Designing a nanobody against a dodecin family protein

Target, a dodecin family protein: MRGAPTCLSLATMSEHTYRVTEIVGSSHEGIDAAIRNAIQRANTTLHKLDWFEVTQIRGHLKDGEVGHFQVGLKVGFQIDEAD

Starting nanobody, numbered sequentially along the chain: EVQLVESGGGLVQPGGSLRLSCAASGRTFSISTMAWFRQAPGQEREFVAGINWVLGLTLYADSVRGRFTNSRDNSKNTLYLQMNSLRAEDTAVYYCAAEVSNPLRFSLGPGRIDYWGQGTLVTVSS

Predicted starting complex, target first:
């Protein structure tokens, strides 16, 4: 069972190379908004965004309250045909 | 260890609606992200929508934003995709996907997904 179907599955696989870059998103609204801001900005200037991973979450304090959130990300971009 | 079963696919007219469901079972406590991908003939699987509930984040592909809504039932291990204003180009096999290995990661490509469902066919045709 496992051996025979594996060859057919591999016939459709694709292989990709990724550039990994670090970015920081920010938002007054929350962590999810900070992430969305970062990904939206990266997607408009860099193509083939494939994944991201949260590395840091920070709160900027102002007058004893959280003023905004900063979320650090590693982002993976596909770079197949450029190199 | 984790099983995903999609349902709700079918034939629908352009402009119509469908709701897909993905029921997760097994070691579901380890799941941090569930997503929908789709594959049209001759194409690679592409990201449609996903939720990471550790981060509280929902993302959509640009091609479906405003038309599709991804949601999760808190009392069940079920992911839903409400598809409205369907178009011929939405025709594809839709796959449920789950990530368990890193709760802080969100994959938009299929290569790092830990578990897949069997797929459910959605056909949008006049």
């Amino acid at each position: 069972m496992r051996g025979a179907p594996t060859c057919l599955s591999l016939a459709t696989m694709s292989e990709h190379t990724y550039r990994v870059t670090e970015i920081v998103g920010s938002s007054h609204e929350g962590i999810d908004a900070a992430i969305r801001n970062a990904i939206q900005r990266a997607n408009t200037t860099l193509h083939k965004l494939d994944w991201f991973e949260v590395t840091q979450i920070r709160g900027h304090l102002k007058d004893g309250e959280v003023g905004h959130f900063q979320v650090g990300l590693k982002v993976g971009f596909q770079i197949d045909e450029a190199d | 260890e984790v099983q995903l079963v999609e349902s709700g696919g079918g034939l629908v007219q352009p402009g119509g609606s469908l709701r897909l469901s993905c029921a997760a079972s097994g070691r579901t406590f380890s799941i941090s992200t569930m997503a929908w991908f789709r594959q049209a003939p001759g194409q690679e699987r592409e990201f449609v929508a996903g939720i990471n509930w550790v981060l509280g984040l929902t993302l959509y592909a640009d091609s479906v934003r405003g038309r599709f809504t991804n949601s999760r039932d808190n009392s069940k291990n079920t992911l839903y995709l409400q598809m409205n204003s369907l178009r011929a180009e939405d025709t594809a096999v839709y796959y449920c996907a789950a990530e368990v290995s890193n709760p802080l990661r969100f994959s938009l490509g299929p290569g790092r997904i830990d578990y897949w469902g069997q797929g459910t066919l959605v056909t949008v045709s006049s």

All structures and binding effects here are computed predictions, not experimental measurements.

1. Problem: Is predicted binding enhanced by the nanobody edits p.Leu104Phe/p.Gly109Asp? Solution: No, it is diminished, and the starting design remains the template. In CDR3, Leu104 and Gly109 form backbone hydrogen bonds with target Val54 and Asp50, respectively. The mutant cannot be placed reliably. An aspartate beside Asp50 may be repelled, though the bulkier phenylalanine could also be responsible.

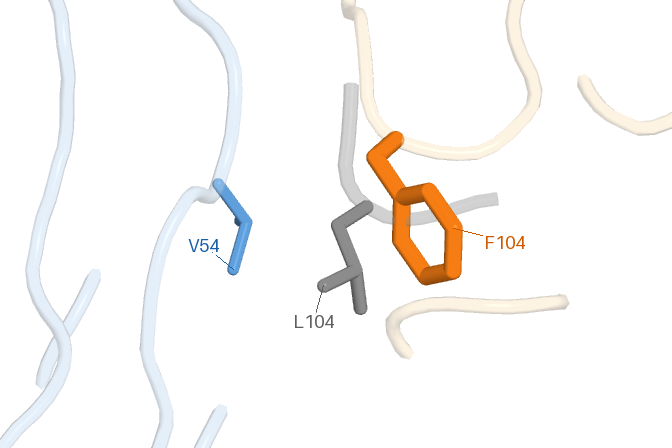
The p.Leu104Phe edit near target Val54, with the old side chain gray, the new one orange and the target blue. These views use one predicted model apiece and draw its polar contacts as dashes; only those that persist from model to model count as bonds in the text.

2. Problem: How is predicted binding affected by p.Leu57Gly/p.Thr58Gly? Solution: Very negatively, so the template stays. In CDR2, Leu57 packs against target Asp32, Ile35 and Phe52, while Thr58 grazes target Arg36. No dependable pose emerges. Two glycines remove hydrophobic surface and probably loosen the loop.

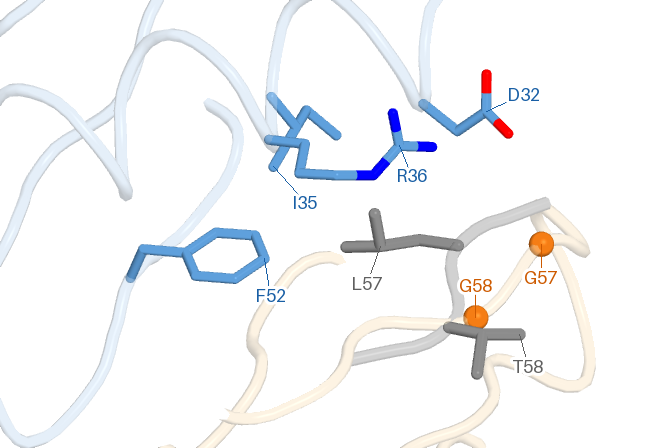
The p.Leu57Gly/p.Thr58Gly edits with target Asp32, Ile35, Arg36 and Phe52.

3. Problem: After p.Leu55Trp/p.Leu57Pro, does predicted binding go down? Solution: Yes, sharply, and the template is kept. Leu55 rests on target Val54, near the patch Leu57 covers. The mutant's position is uncertain, but tryptophan may crowd this surface and proline may distort CDR2.

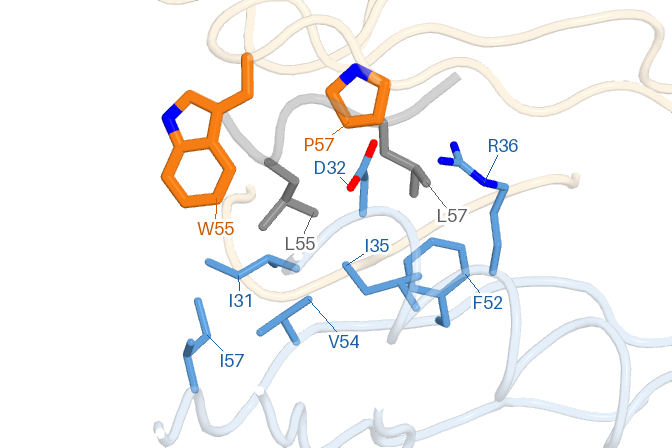
The p.Leu55Trp/p.Leu57Pro edits laid onto the template's pose, near target Asp32, Ile35, Phe52 and Val54.

4. Problem: Does p.Leu57Tyr/p.Asn102Pro leave predicted binding unchanged? Solution: No, it falls steeply, and both edits are dropped. No reliable pose is found. Tyrosine may fit Leu57's site poorly, while proline in CDR3 cannot reproduce Asn102's hydrogen bond to target Glu53.

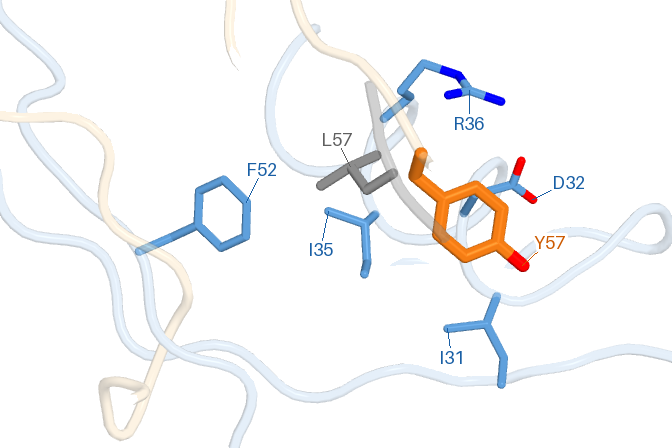
The p.Leu57Tyr edit laid onto the template's pose, near target Asp32, Ile35 and Phe52.

5. Problem: Is predicted binding enhanced by p.Leu59Thr/p.Phe106Lys? Solution: No, it is greatly diminished, and the template stands. Leu59 in CDR2 lies against target Arg36 and Phe52, and Phe106 in CDR3 both packs on Phe52 and bonds to its backbone. The mutant has no trustworthy placement, plausibly because polar side chains cover that aromatic ring poorly.

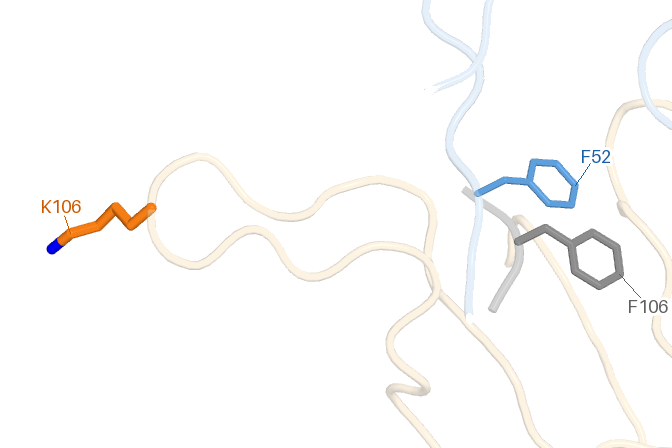
The p.Phe106Lys edit laid onto the template's pose, beside target Phe52.

6. Problem: How is predicted binding affected by p.Thr58Ile/p.Ser101Asn/p.Arg105Phe? Solution: Positively, and this mutant becomes the template. Arg105 in CDR3 only brushes target Phe52 and Glu53, whereas Phe105 packs against target Trp51 and Glu53. Position 58 still grazes target Arg36, and position 101 makes no steady contact. Leu104 gains packing on target Val54, while Asn102 loses its hydrogen bond. The aromatic pairing with Trp51 is a likely benefit, though it is not tested alone.

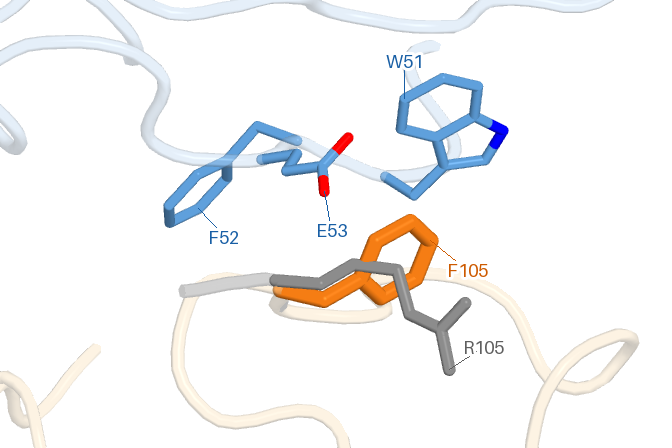
The p.Arg105Phe edit with target Trp51, Phe52 and Glu53.

7. Problem: After p.Leu59Met/p.Asn102Arg, does predicted binding go down? Solution: No, it goes up, and both edits enter the template. Met59 keeps leucine's contact with target Arg36 but trades Phe52 for Ile39, and the nanobody's Leu108 now packs on Phe52. Methionine's longer, flexible chain may reach better along the target helix. Position 102 has no steady contact before or after, but its contribution cannot be excluded.

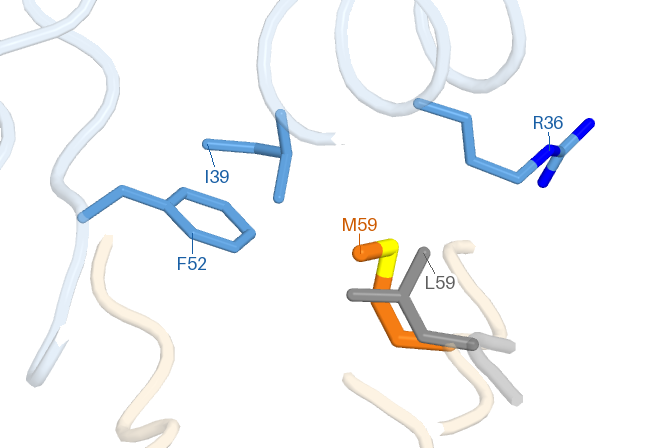
The p.Leu59Met edit with target Arg36, Ile39 and Phe52.

8. Problem: Does p.Phe106Ile/p.Ser107Ala leave predicted binding unchanged? Solution: No, it goes down, so the template is retained. Ile106 preserves both the backbone bond and the packing with target Phe52. Ala107, like the serine, only skims target Asp50 and Trp51. These contacts do not explain the loss, although phenylalanine may fit Phe52 more closely.

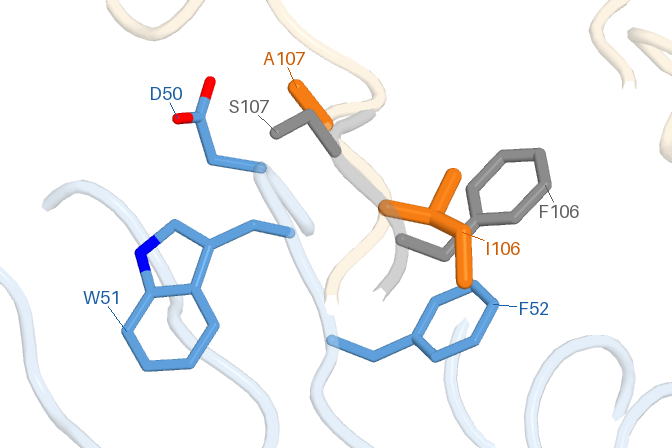
The p.Phe106Ile/p.Ser107Ala edits with target Asp50, Trp51 and Phe52.

9. Problem: Is predicted binding enhanced by p.Met59Leu/p.Phe106Tyr? Solution: No, it is diminished, and neither edit is kept. Leu59 packs on target Phe52 instead of Arg36 and Ile39, and Leu108 loses its own contact with Phe52. Tyr106 keeps phenylalanine's contacts. This supports a role for methionine's reach, though tyrosine's hydroxyl may also carry a cost.

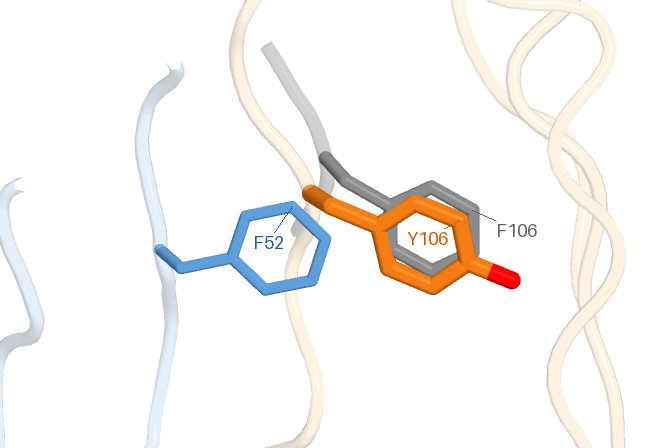
The p.Phe106Tyr edit beside target Phe52.

10. Problem: How is predicted binding affected by p.Gly56Asp/p.Leu104Met/p.Phe106Leu? Solution: Very negatively, and the template stays. Gly56 in CDR2 lightly touches target Asp32, while Leu104 and Phe106 bond to the backbone of target Val54 and Phe52. The mutant settles into no reliable pose. Repulsion between the new aspartate and Asp32 is possible, as is a poorer CDR3 fit.

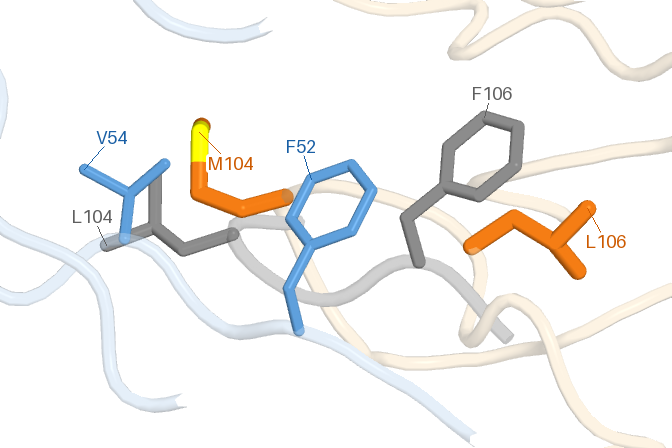
The p.Leu104Met/p.Phe106Leu edits laid onto the template's pose, with target Phe52 and Val54.

11. Problem: After p.Met59Ile/p.Leu104His/p.Gly109Asn, does predicted binding go down? Solution: Yes, markedly, and the edits are discarded. They alter the residue covering target Arg36 and Ile39, along with both ends of CDR3's backbone pairing, at target Val54 and Asp50. With no dependable pose, the cause is unclear, though replacing glycine may restrict the loop's shape.

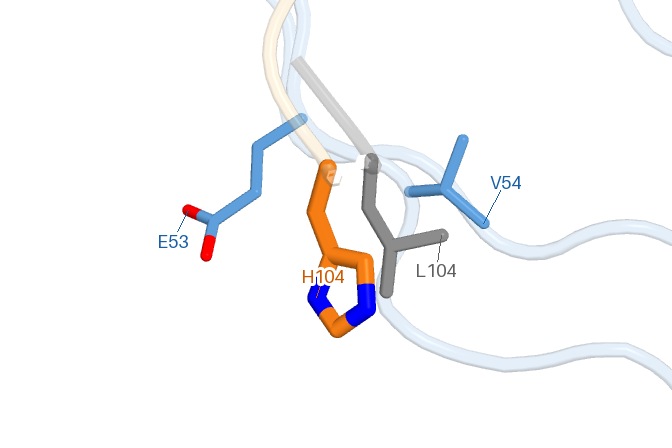
The p.Leu104His edit with target Glu53 and Val54.

12. Problem: Does p.Ser32Asn/p.Arg112Met leave predicted binding unchanged? Solution: No, it goes up, giving a new template with a shifted pose. Arg112 in CDR3 packs on target Trp51, whereas Met112 covers both Trp51 and Tyr18. An uncharged, flexible chain plausibly suits these two rings. Position 32 in CDR1 makes no steady contact in either form, though an indirect effect is possible.

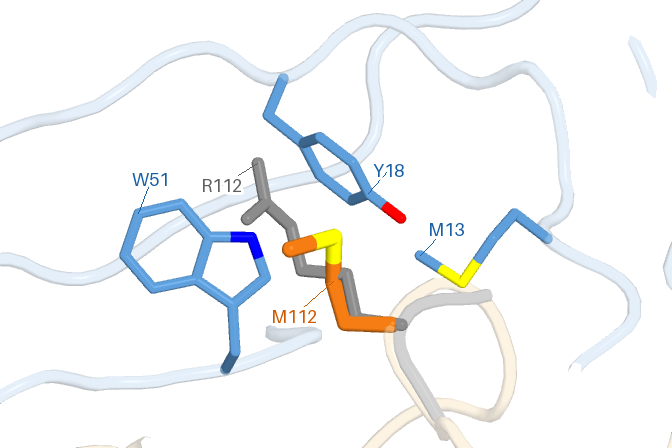
The p.Arg112Met edit with target Met13, Tyr18 and Trp51, the old binder laid onto the new pose.

13. Problem: Is predicted binding enhanced by p.Gly109His/p.Ile113Leu? Solution: No, it is greatly diminished, and the template holds. His109 keeps the backbone bond to target Asp50 and adds packing there, while position 113 still has no steady contact. However, the pose shifts. Ile58 loses a backbone hydrogen bond that it makes to target Arg36 in the template, Met59 leaves target Ile39, and Leu108 leaves target Phe52. A side chain at 109 may push the nanobody out of place.

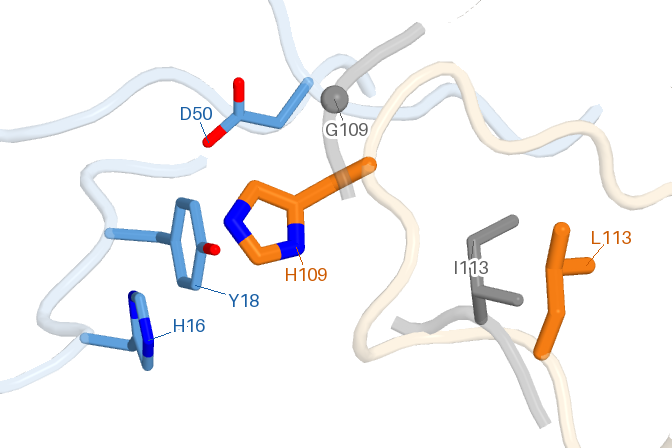
The p.Gly109His/p.Ile113Leu edits with target His16, Tyr18 and Asp50.

14. Problem: How is predicted binding affected by p.Gly111Tyr/p.Tyr115Phe? Solution: It isn't, really, so the template is unchanged. Gly111 in CDR3 brushes target Met13, Ser14, His16 and Tyr18. Tyr111 packs on His16, but Met112 loses Tyr18, and the two effects may cancel. Position 115 makes no steady contact either way.

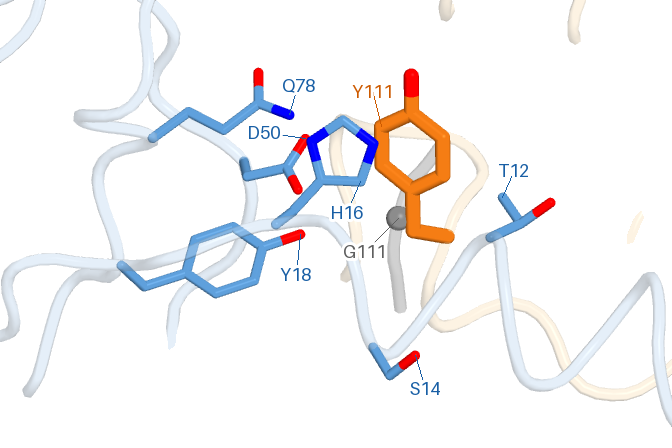
The p.Gly111Tyr edit near target Ser14, His16 and Tyr18.

15. Problem: After p.Phe106Ile/p.Leu108Ile/p.Asp114Thr, does predicted binding go down? Solution: Yes, steeply, and the template is kept. Ile106 retains its contacts with target Phe52. Ile108 keeps leucine's packing on target Leu49 and Phe52 and its backbone bond to Asp50, adding packing on Asp50. Thr114 loses a faint contact with target Thr12. The pose shifts, Met59 moves from target Ile39 to Phe52, and Ile58 loses its bond to target Arg36. The nanobody's Arg65 also approaches Arg36, so like-charge repulsion may add to the cost.

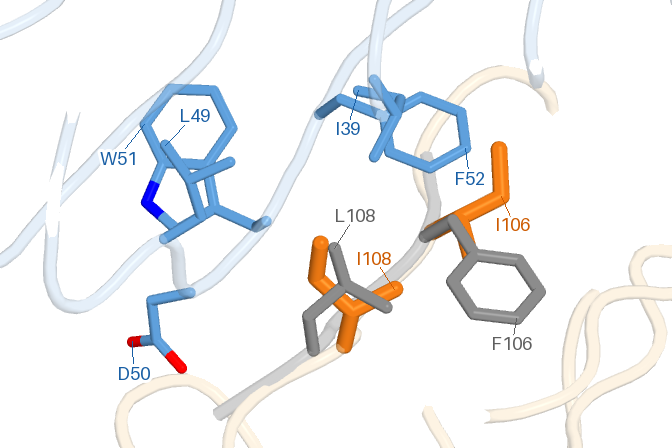
The p.Phe106Ile/p.Leu108Ile edits with target Ile39, Leu49, Asp50, Trp51 and Phe52.

16. Problem: Does p.Leu55Ser/p.Leu57Ala leave predicted binding unchanged? Solution: No, it drops sharply, and the template stays. No reliable pose is found. The shorter side chains probably cannot cover target Val54, Ile35 and Phe52 as the two leucines do.

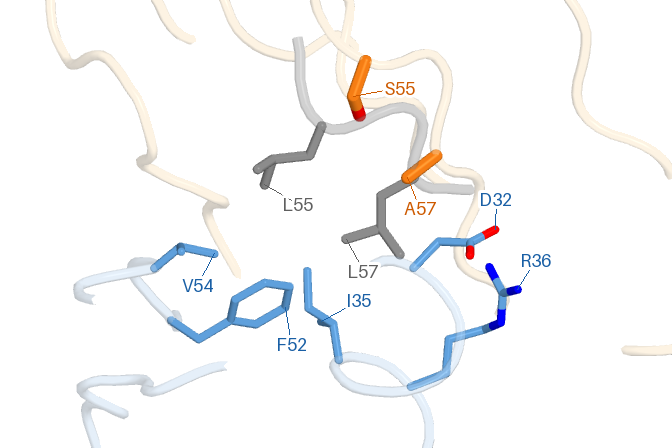
The p.Leu55Ser/p.Leu57Ala edits laid onto the template's pose, near target Asp32, Ile35, Phe52 and Val54.

The best design is mutant 12, carrying p.Ser32Asn/p.Thr58Ile/p.Leu59Met/p.Ser101Asn/p.Asn102Arg/p.Arg105Phe/p.Arg112Met. It is predicted to bind far better than the starting nanobody, with moderate confidence in the modelled interface.

Its sequence: EVQLVESGGGLVQPGGSLRLSCAASGRTFSINTMAWFRQAPGQEREFVAGINWVLGLIMYADSVRGRFTNSRDNSKNTLYLQMNSLRAEDTAVYYCAAEVNRPLFFSLGPGMIDYWGQGTLVTVSS

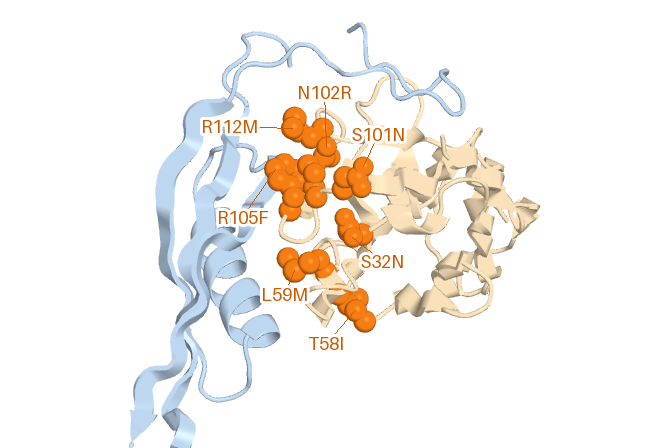
The whole final complex, with the target pale blue, the nanobody pale orange and side chains that differ from the start as orange spheres.

For this target, the predictions favor a CDR3 that pairs with the strand from Asp50 to Val54, through the backbones of nanobody Leu104, Phe106, Leu108 and Gly109. They favor hydrophobic cover around that pairing, with Phe106 and Leu108 on target Phe52, Phe105 on target Trp51, and Met112 across target Trp51 and Tyr18. In CDR2, they favor leucines at 55 and 57 against target Val54, Ile35 and Phe52, a backbone bond from Ile58 to target Arg36, and a flexible Met59 reaching target Ile39.

Because edits come in groups, individual preferences remain inferences. Still, every mutant replacing Leu55, Leu57, Leu104, Phe106 or Gly109 fares worse in prediction, even where the substitution is conservative. The predictions also argue against placing like charges near target Asp32, Asp50 or Arg36, and against gaining a local contact at the cost of CDR2's hold on the target helix.